# Minibinder variants against ATP synthase subunit delta

Target, ATP synthase subunit delta from Rickettsia africae: MNKGNLIKNYAVALLNNAMVDNIQDKIFEEITSINRIITDNFDIREFLFSPIVNKNDKINAVNLLAKNIKISTIVQNFLLLLVKNSRTAILSNIVNAYNTLLYESKNIKIVQVISANKLQPKEQEWIKSRIEKELNQKTEILFDIDNTIIGGIVIKYDSMLQDYSIKGSLEKIKKALKTVNIAV

Starting minibinder, 87 residues: SMAKMMARKAKRAADQFNRTGDLYVEAKKAGDTGRADSLLKALIFTLHVVQVKYRELVFHADGPGNPDVIEVRGRIKKMEKRLKAFQ

Modelled complex:
């Protein structure tokens, strides 16, 4: 079984369990919060991912978090399962897969928008509105920064790409000129 | 040695706890309750990490008089007191 199938199986299992009680959005918030704490804190990440750390110590850490932050029993049991199977390192991938499955169940399109510079909140709202109007569908937009595109934006969804960047426009011009003797 | 490695890791995590604690104080003063809550969770977890490294340090050390054992134990007591004050 490759890693992609394993990750999807965990995400599907978690989503299916959450759907029994109609708490899939709550579960997403909980696993996202925990994943952020882990990714933002080196000593926590090293502790949870290291094979040298005793599994009982990792289990105690999960139980301590559950006691202090009131996470759902489903999330607590899910984290304990990852610890027992030595798979804590794939938590971020599982959260991403869960998010994708959750939005698919709501008919919400996940769209990546790449810009040369950080977009202001009003710019982000305008872009979201334009994309939703174009797609006639609600969206969840992941905003990323890539200064190598020079300017403009690149929009990606469903393995499709709409390149409105300056870099992309220049590359199209270069390609068009490639097969022609350039007599100025 | 194993004892020196555990001591180094415990001290590094204790330093991180203190930096996170300073950020918690800032977030509380700013009224940023969401950030403060996230930082408190990190503090609770990081204290546990230090306590585990301390247990391993004690296991490998040459006795309770070991300077690293004494230092890390003292740091844990201060961290516990500080965390209790936040809660």
């Amino acid at each position: 079984m490759n890693k992609g199938n394993l990750i999807k199986n965990y995400a599907v299992a978690l989503l299916n369990n959450a759907m029994v009680d109609n708490i899939q959005d709550k579960i997403f918030e909980e696993i996202t919060s925990i994943n952020r704490i882990i990714t933002d804190n080196f000593d926590i990440r090293e502790f949870l991912f290291s094979p040298i750390v005793n599994k009982n110590d990792k289990i105690n850490a999960v139980n301590l978090l559950a006691k202090n932050i009131k996470i759902s029993t489903i999330v607590q049991n899910f984290l304990l399962l990852l610890v027992k199977n030595s798979r804590t390192a794939i938590l971020s991938n599982i959260v991403n897969a869960y998010n994708t499955l959750l939005y698919e169940s709501k008919n919400i399109k996940i769209v990546q928008v790449i810009s040369a510079n950080k977009l202001q909140p009003k710019e982000q709202e305008w872009i979201k509105s334009r994309i939703e109007k174009e797609l006639n569908q609600k969206t969840e937009i992941l905003f990323d920064i890539d200064n190598t595109i020079i300017g403009g934006i690149v929009i990606k969804y469903d393995s499709m790409l709409q390149d409105y960047s300056i870099k992309g426009s220049l590359e199209k011009i270069k390609k068009a000129l490639k097969t022609v003797n350039i007599a100025v | 040695s194993m004892a020196k490695m555990m001591a180094r890791k415990a001290k590094r995590a204790a330093d991180q706890f203190n930096r996170t604690g300073d950020l918690y104080v800032e977030a509380k003063k700013a009224g940023d309750t969401g950030r403060a809550d996230s930082l408190l969770k990190a503090l609770i977890f990081t204290l546990h990490v230090v306590q585990v490294k301390y247990r391993e340090l004690v296991f490998h050390a040459d006795g309770p008089g070991n300077p690293d054992v004494i230092e890390v134990r003292g740091r844990i007591k201060k961290m516990e007191k500080r965390l209790k004050a936040f809660q």

The site was a mostly helical surface of the target, with hydrophobic residues (Ile37, Ile44, Phe47, Ala61, Leu64, Leu65, Ile69) alongside the acidic Asp43, Glu46 and Asp57. Binder helix 1 lay against the first two acids, and helix 2 ran across the hydrophobic residues to the third. All structures and effects on binding described here were computed, not measured. Each trial made replacements in the parent sequence, meaning the best binder up to that point.

1. R12H, I44N and R55K were made together. Binder Arg12 had touched target Phe42 and paired with Asp43 and Glu46, binder Ile44 had rested on target Leu64 and Asn68, and binder Arg55 had paired with target Asp57. Predicted affinity decreased sharply. The binder could no longer be placed reliably, perhaps because salt bridges were weakened, though no single replacement could be blamed.

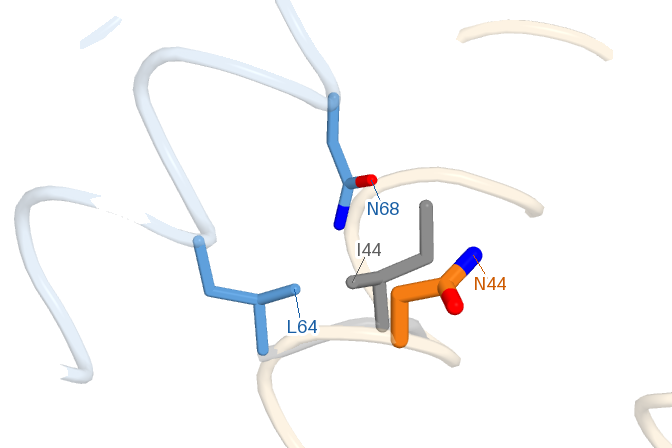
I44N beside target Leu64 and Asn68, with the old side chain in gray, the new one in orange and target residues in blue. In every panel, a dashed line is a polar contact in that particular model; the text follows the consensus of the predictions, so the two can differ.

2. R55Y alone removed the arginine that formed a salt bridge with target Asp57. The calculation strongly disfavored it. The binding geometry again became uncertain, suggesting that this charge pair helped anchor helix 2 and that a neutral ring could not substitute.

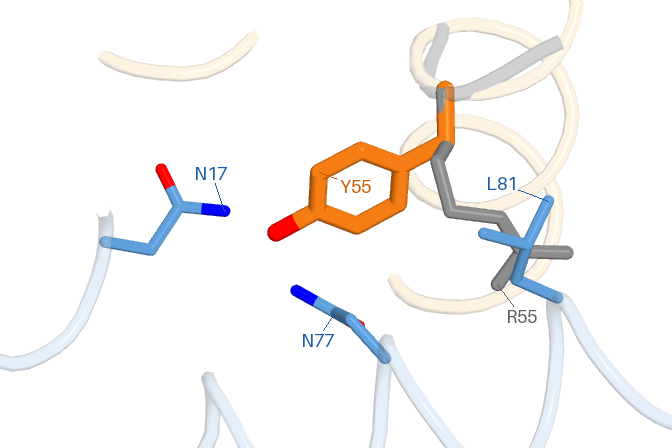
R55Y, with the old binder overlaid on the new pose, near target Asn17, Asn77 and Leu81.

3. F45L, V49I and Q51K changed helix 2. Binder Phe45 had contacted target Ile44, Phe47, Leu48, Ala61 and Leu65, binder Val49 had met target Phe47, and binder Gln51 had no stable partner. Predicted affinity increased slightly, and the variant became the parent sequence. The new Leu45 kept target Ile44, Ala61 and Leu65, binder Ile49 reached target Ile44 as well as Phe47, and binder Lys51 stayed free. The hydrophobic face may have fitted a little better as a whole.

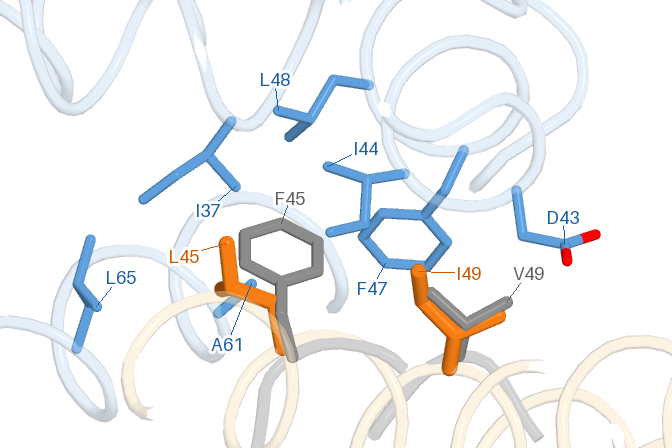
F45L and V49I among target Ile44, Phe47, Leu48, Ala61 and Leu65.

4. Q16H, K41F and L45W introduced three rings. Binder Gln16 had grazed target Asn41 and Asp43, binder Lys41 had hydrogen-bonded to target Ser33 and lain along Ile37, Leu65 and Ile69, and binder Leu45 had met target Ile44, Ala61 and Leu65. The set was predicted to impair binding severely. The new His16 bonded to target Asn41 and both larger rings found extra hydrophobic partners, but neighboring residues lost contacts with target Leu64 and Asn60. The added bulk may have displaced helix 2.

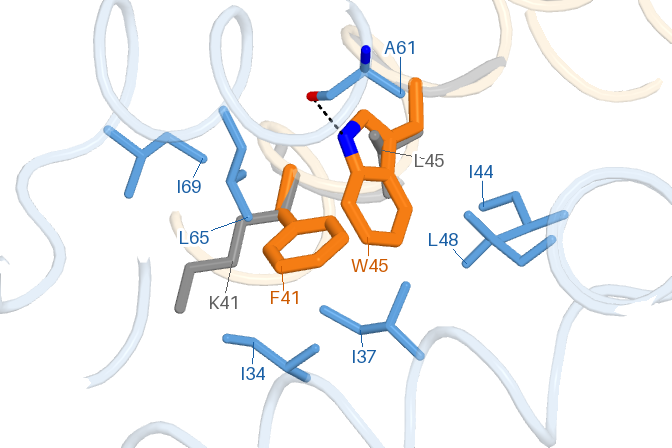
L45W and K41F among target Ile34, Ile37, Ile44, Leu48, Ala61, Leu65 and Ile69.

5. K41Y, L45F and H48K altered the same two packing positions, plus a histidine that had touched target Phe47, Asn60, Ala61 and Leu64 and hydrogen-bonded to the Asp57 backbone. A large decrease in predicted affinity followed. No dependable model of the complex emerged, and either aromatic crowding or loss of the histidine could have been responsible.

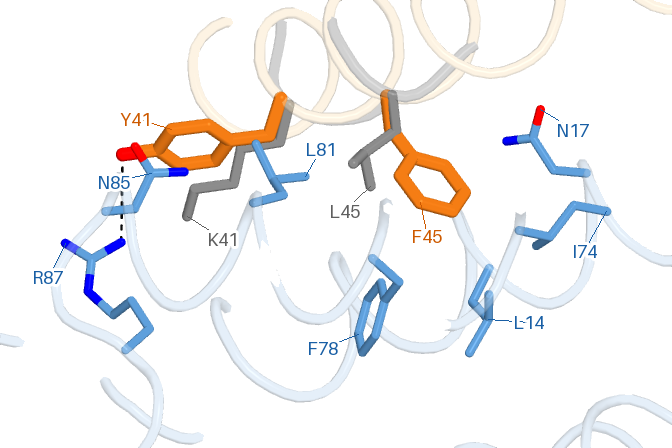
L45F and K41Y, with the old binder overlaid on the new pose, near target Leu14, Ile74, Phe78 and Leu81.

6. V69I enlarged a helix 3 residue that had no lasting contact with the target. Predicted affinity was essentially unchanged, and the parent sequence was kept. The isoleucine likewise stayed out of the interface.

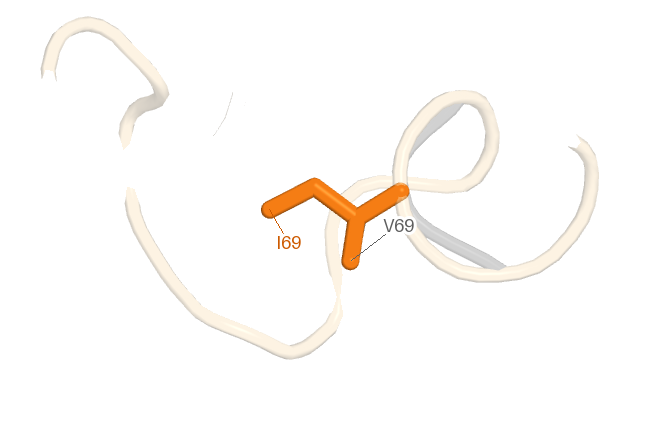
V69I, with no target residue near enough to be drawn.

7. K41V, A42I and I49V came next. Binder Lys41 had contacted target Ser33, Ile37, Leu65 and Ile69, binder Ala42 had only brushed target Ile37, Asn41 and Ile44, and binder Ile49 had touched target Ile44 and Phe47. The combination was strongly favored by the calculation and became the parent sequence. The new Val41 sat against target Asn68 and Ile69, binder Ile42 against target Asn41, and the restored Val49 against target Phe47. Compact branched side chains at 41 and 42 plausibly suited this end of the site, although neither replacement was tested alone.

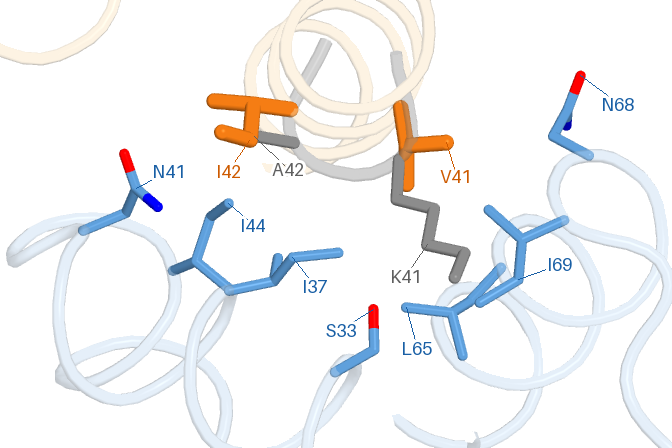
K41V and A42I near target Ser33, Ile37, Asn41, Asn68 and Ile69.

8. K53Y replaced a lysine that had scarcely reached target Val53. It was predicted to improve binding slightly and was carried forward. The tyrosine lay against target Phe47, probably a useful aromatic contact, while some packing on target Glu46 and Leu64 was lost elsewhere.

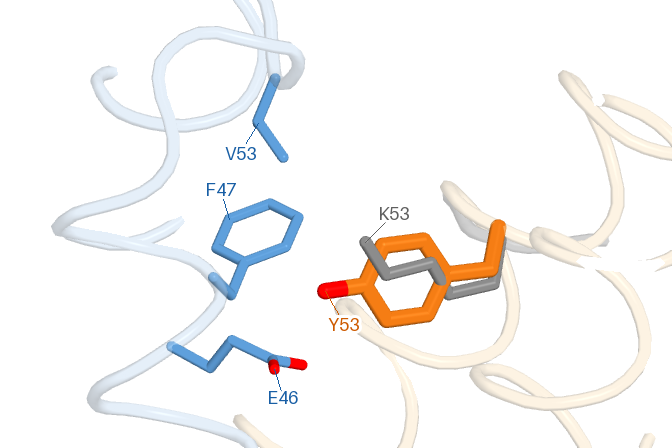
K53Y beside target Glu46, Phe47 and Val53.

9. Q16A, K29A and S38T were combined. Binder Gln16 had grazed target Asp43, and the other two residues had no consistent partners. The calculation showed no real preference, so the parent sequence stayed. Binder Thr38 and Ile42 both gained contact with target Ile37, without evident benefit.

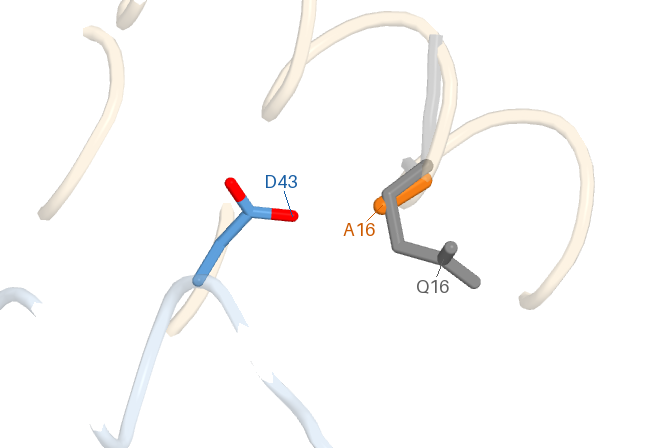
Q16A beside target Asp43.

10. Q16A was then made alone, shortening the glutamine near target Asp43. Predicted affinity held level, and the replacement was not kept. Alanine made similarly marginal contact, suggesting that the amide had contributed little.

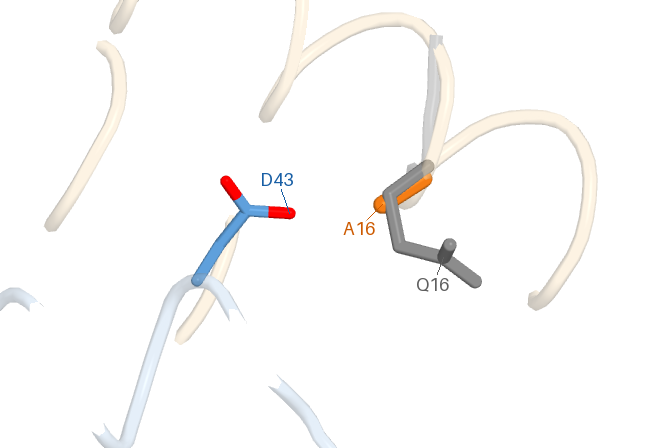
The Q16A replacement and target Asp43.

11. K9A, Q16S and F17Y changed helix 1. Binder Lys9 had formed a salt bridge with target Glu46, binder Gln16 had skimmed target Asp43, and binder Phe17 had no regular contact. The set was predicted to be neutral and was not adopted. Target Glu46 lost its bridges to both binder Lys9 and Arg12, so these appeared dispensable.

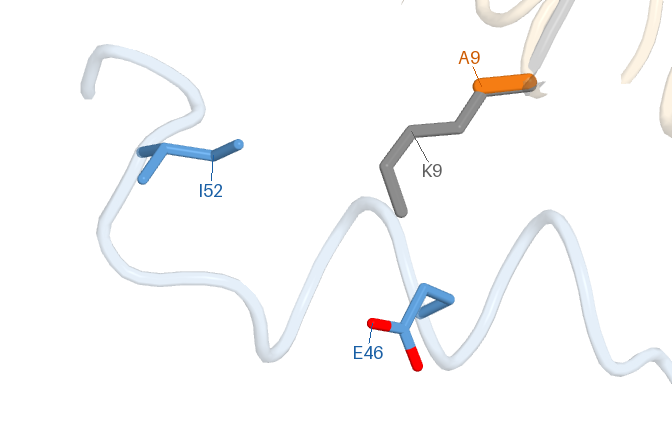
K9A near target Glu46 and Ile52.

12. I42L, Y53I and R55S replaced residues that had engaged target Asn41, Phe47 and Asp57, respectively. Predicted affinity decreased greatly. The new Leu42 touched target Ile37 and Asn41, but binder Ile53 and Ser55 made no steady contacts. Given trial 2, the missing salt bridge was a likely contributor.

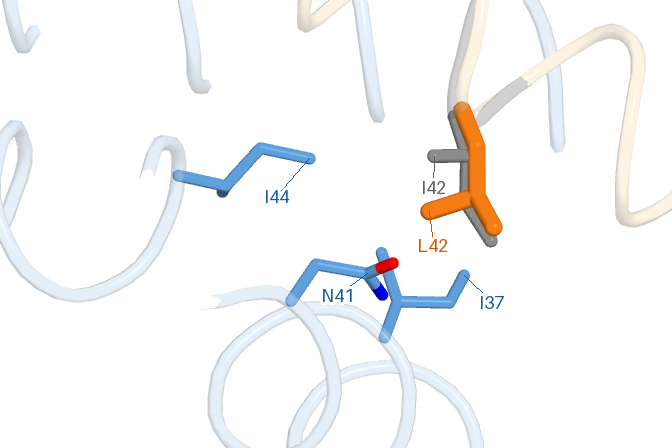
I42L near target Ile37, Asn41 and Ile44.

13. M6F replaced a methionine in faint contact with target Ile52. Predicted affinity hardly moved, and the parent sequence stood. The phenylalanine packed against that loop residue, but a contact at this edge of the site seemed to add little.

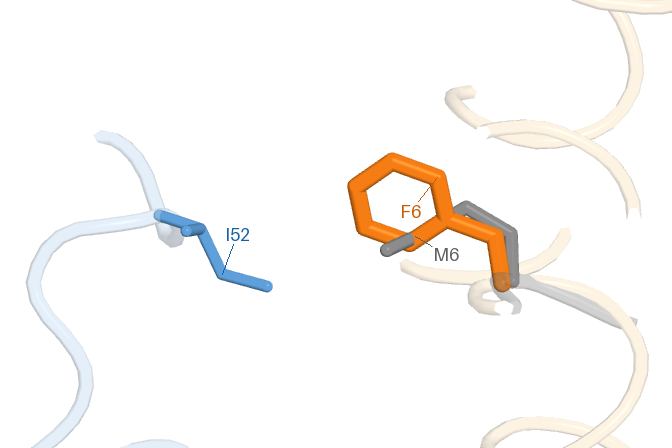
M6F beside target Ile52.

14. K9A alone removed the lysine paired with target Glu46. The calculation neither favored nor disfavored it, and it was set aside. Both salt bridges to that glutamate disappeared, as in trial 11. Charge pairs exposed to water often contribute little, which may have applied here.

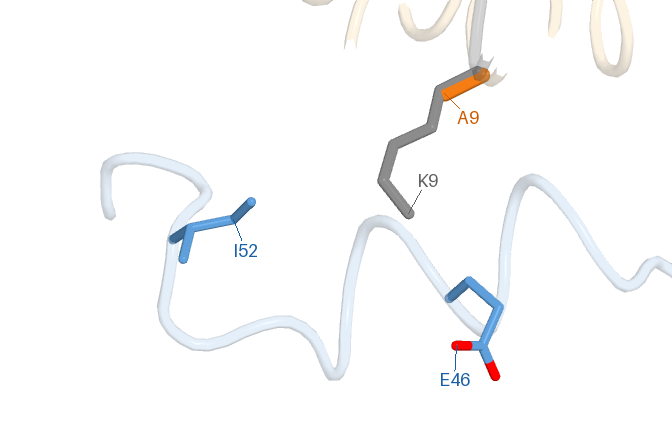
The K9A replacement with target Glu46 and Ile52.

15. V52E replaced a valine that had rested on target Phe47 and Asp57. It was predicted to impair binding greatly. The glutamate kept both contacts but brought its negative charge next to the aspartate, making repulsion the likely cause.

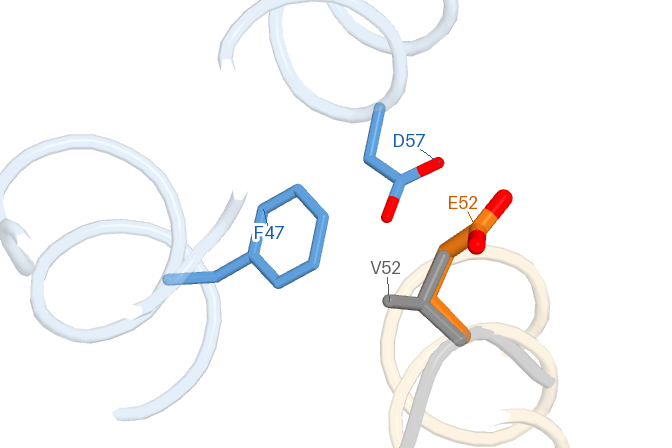
V52E beside target Phe47 and Asp57.

16. H48I replaced the histidine that touched target Phe47, Ala61 and Leu64 and bonded to the Asp57 backbone. The variant was heavily disfavored by the calculation. Isoleucine retained only target Leu64, and binder Val41, Leu45 and Tyr53 each lost a contact. The histidine's flat ring and hydrogen bond probably helped seat the whole helix.

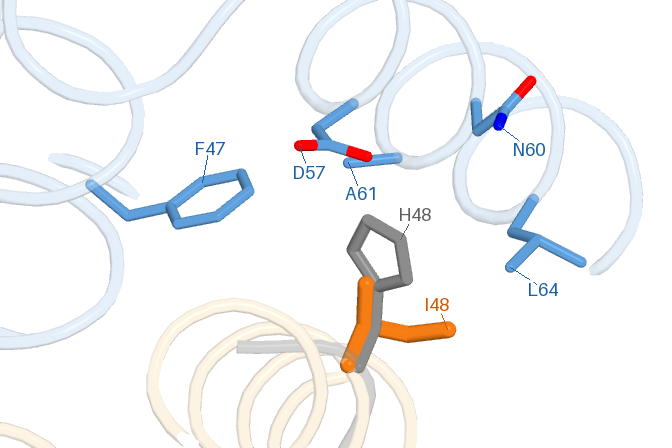
H48I among target Phe47, Asp57, Asn60, Ala61 and Leu64.

17. V49I alone extended the valine lying on target Phe47. No appreciable change in predicted affinity resulted, and valine was retained. Isoleucine added contact with target Ile44, but the position apparently accepted either size.

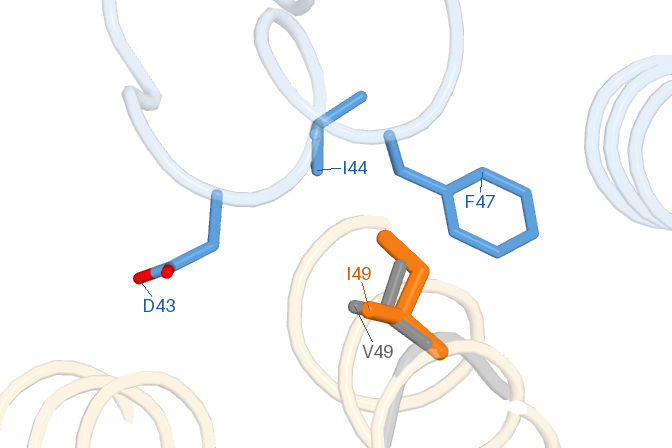
V49I near target Asp43, Ile44 and Phe47.

18. I44K, V49I and K51Q were made together. Binder Ile44 had touched target Asn68, binder Val49 had met target Phe47, and binder Lys51 had been free. Predicted binding was about the same, leaving the parent sequence in place. The new Lys44 hydrogen-bonded to target Asn68 and binder Ile49 reached target Ile44, possibly offsetting packing lost by binder Leu45 and His48.

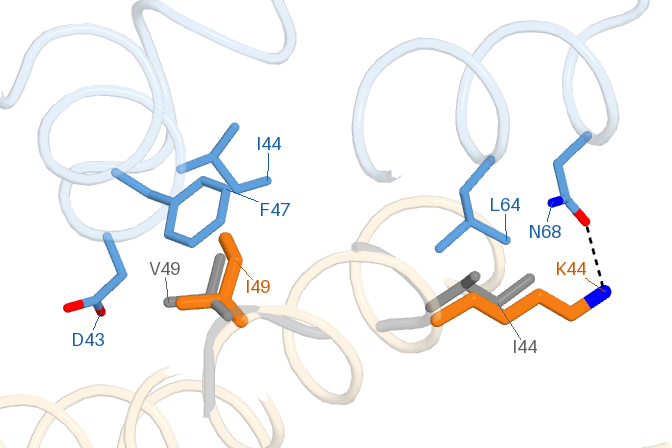
V49I and I44K near target Asp43, Ile44, Phe47, Leu64 and Asn68.

19. A13H enlarged an alanine that had sat against target Asp43. Predicted affinity decreased steeply. The histidine hydrogen-bonded to target Asp43 and Glu46, but binder Arg12 lost its packing on target Phe42 and its salt bridge to Asp43. The larger side chain probably displaced interactions worth more than those it made.

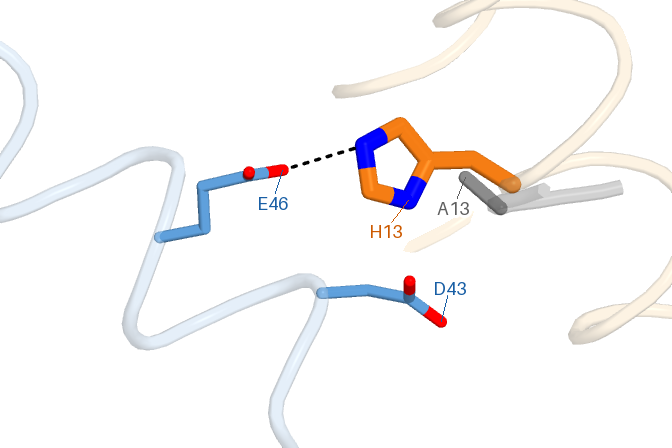
A13H beside target Asp43 and Glu46.

The best design was the variant from trial 8, which differed from the start by K41V, A42I, F45L, Q51K and K53Y. Its predicted affinity was far higher, and its interface was modelled with confidence.

Final sequence: SMAKMMARKAKRAADQFNRTGDLYVEAKKAGDTGRADSLLVILILTLHVVKVYYRELVFHADGPGNPDVIEVRGRIKKMEKRLKAFQ

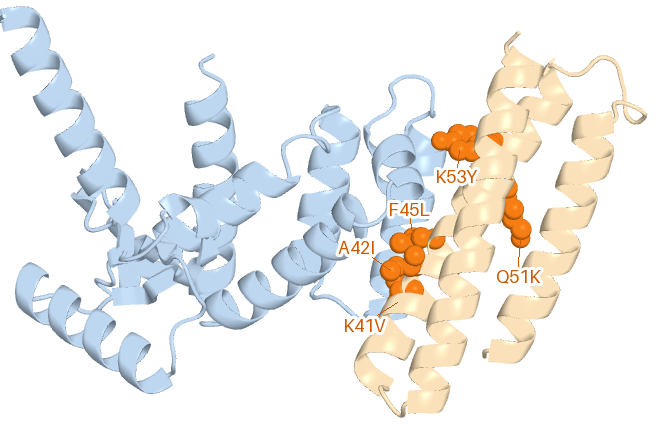
The whole final complex, with the target in pale blue, the binder in pale orange and side chains that differ from the start as orange spheres.

Overall, the predictions favored a binder whose helix 2 carried the interface with moderately sized hydrophobic side chains: valine at 41, isoleucine at 42, leucine at 45, and valine or isoleucine at 49. Tyrosine at 53, against target Phe47, added a little. Around target Asp57 they favored histidine at binder position 48 for packing and a backbone hydrogen bond, an uncharged valine at 52, and arginine at 55 for the salt bridge. On helix 1, a small residue at 13 appeared to let binder Arg12 reach target Phe42 and Asp43.

Binder positions 6, 9, 16 and 69 tolerated the replacements tried, and extra contacts did not by themselves raise predicted affinity. The calculation disfavored an acid at 52, a histidine at 13, and the loss of binder His48 or Arg55. It also disfavored aromatic rings at both 41 and 45, although that pairing was only tested alongside other replacements.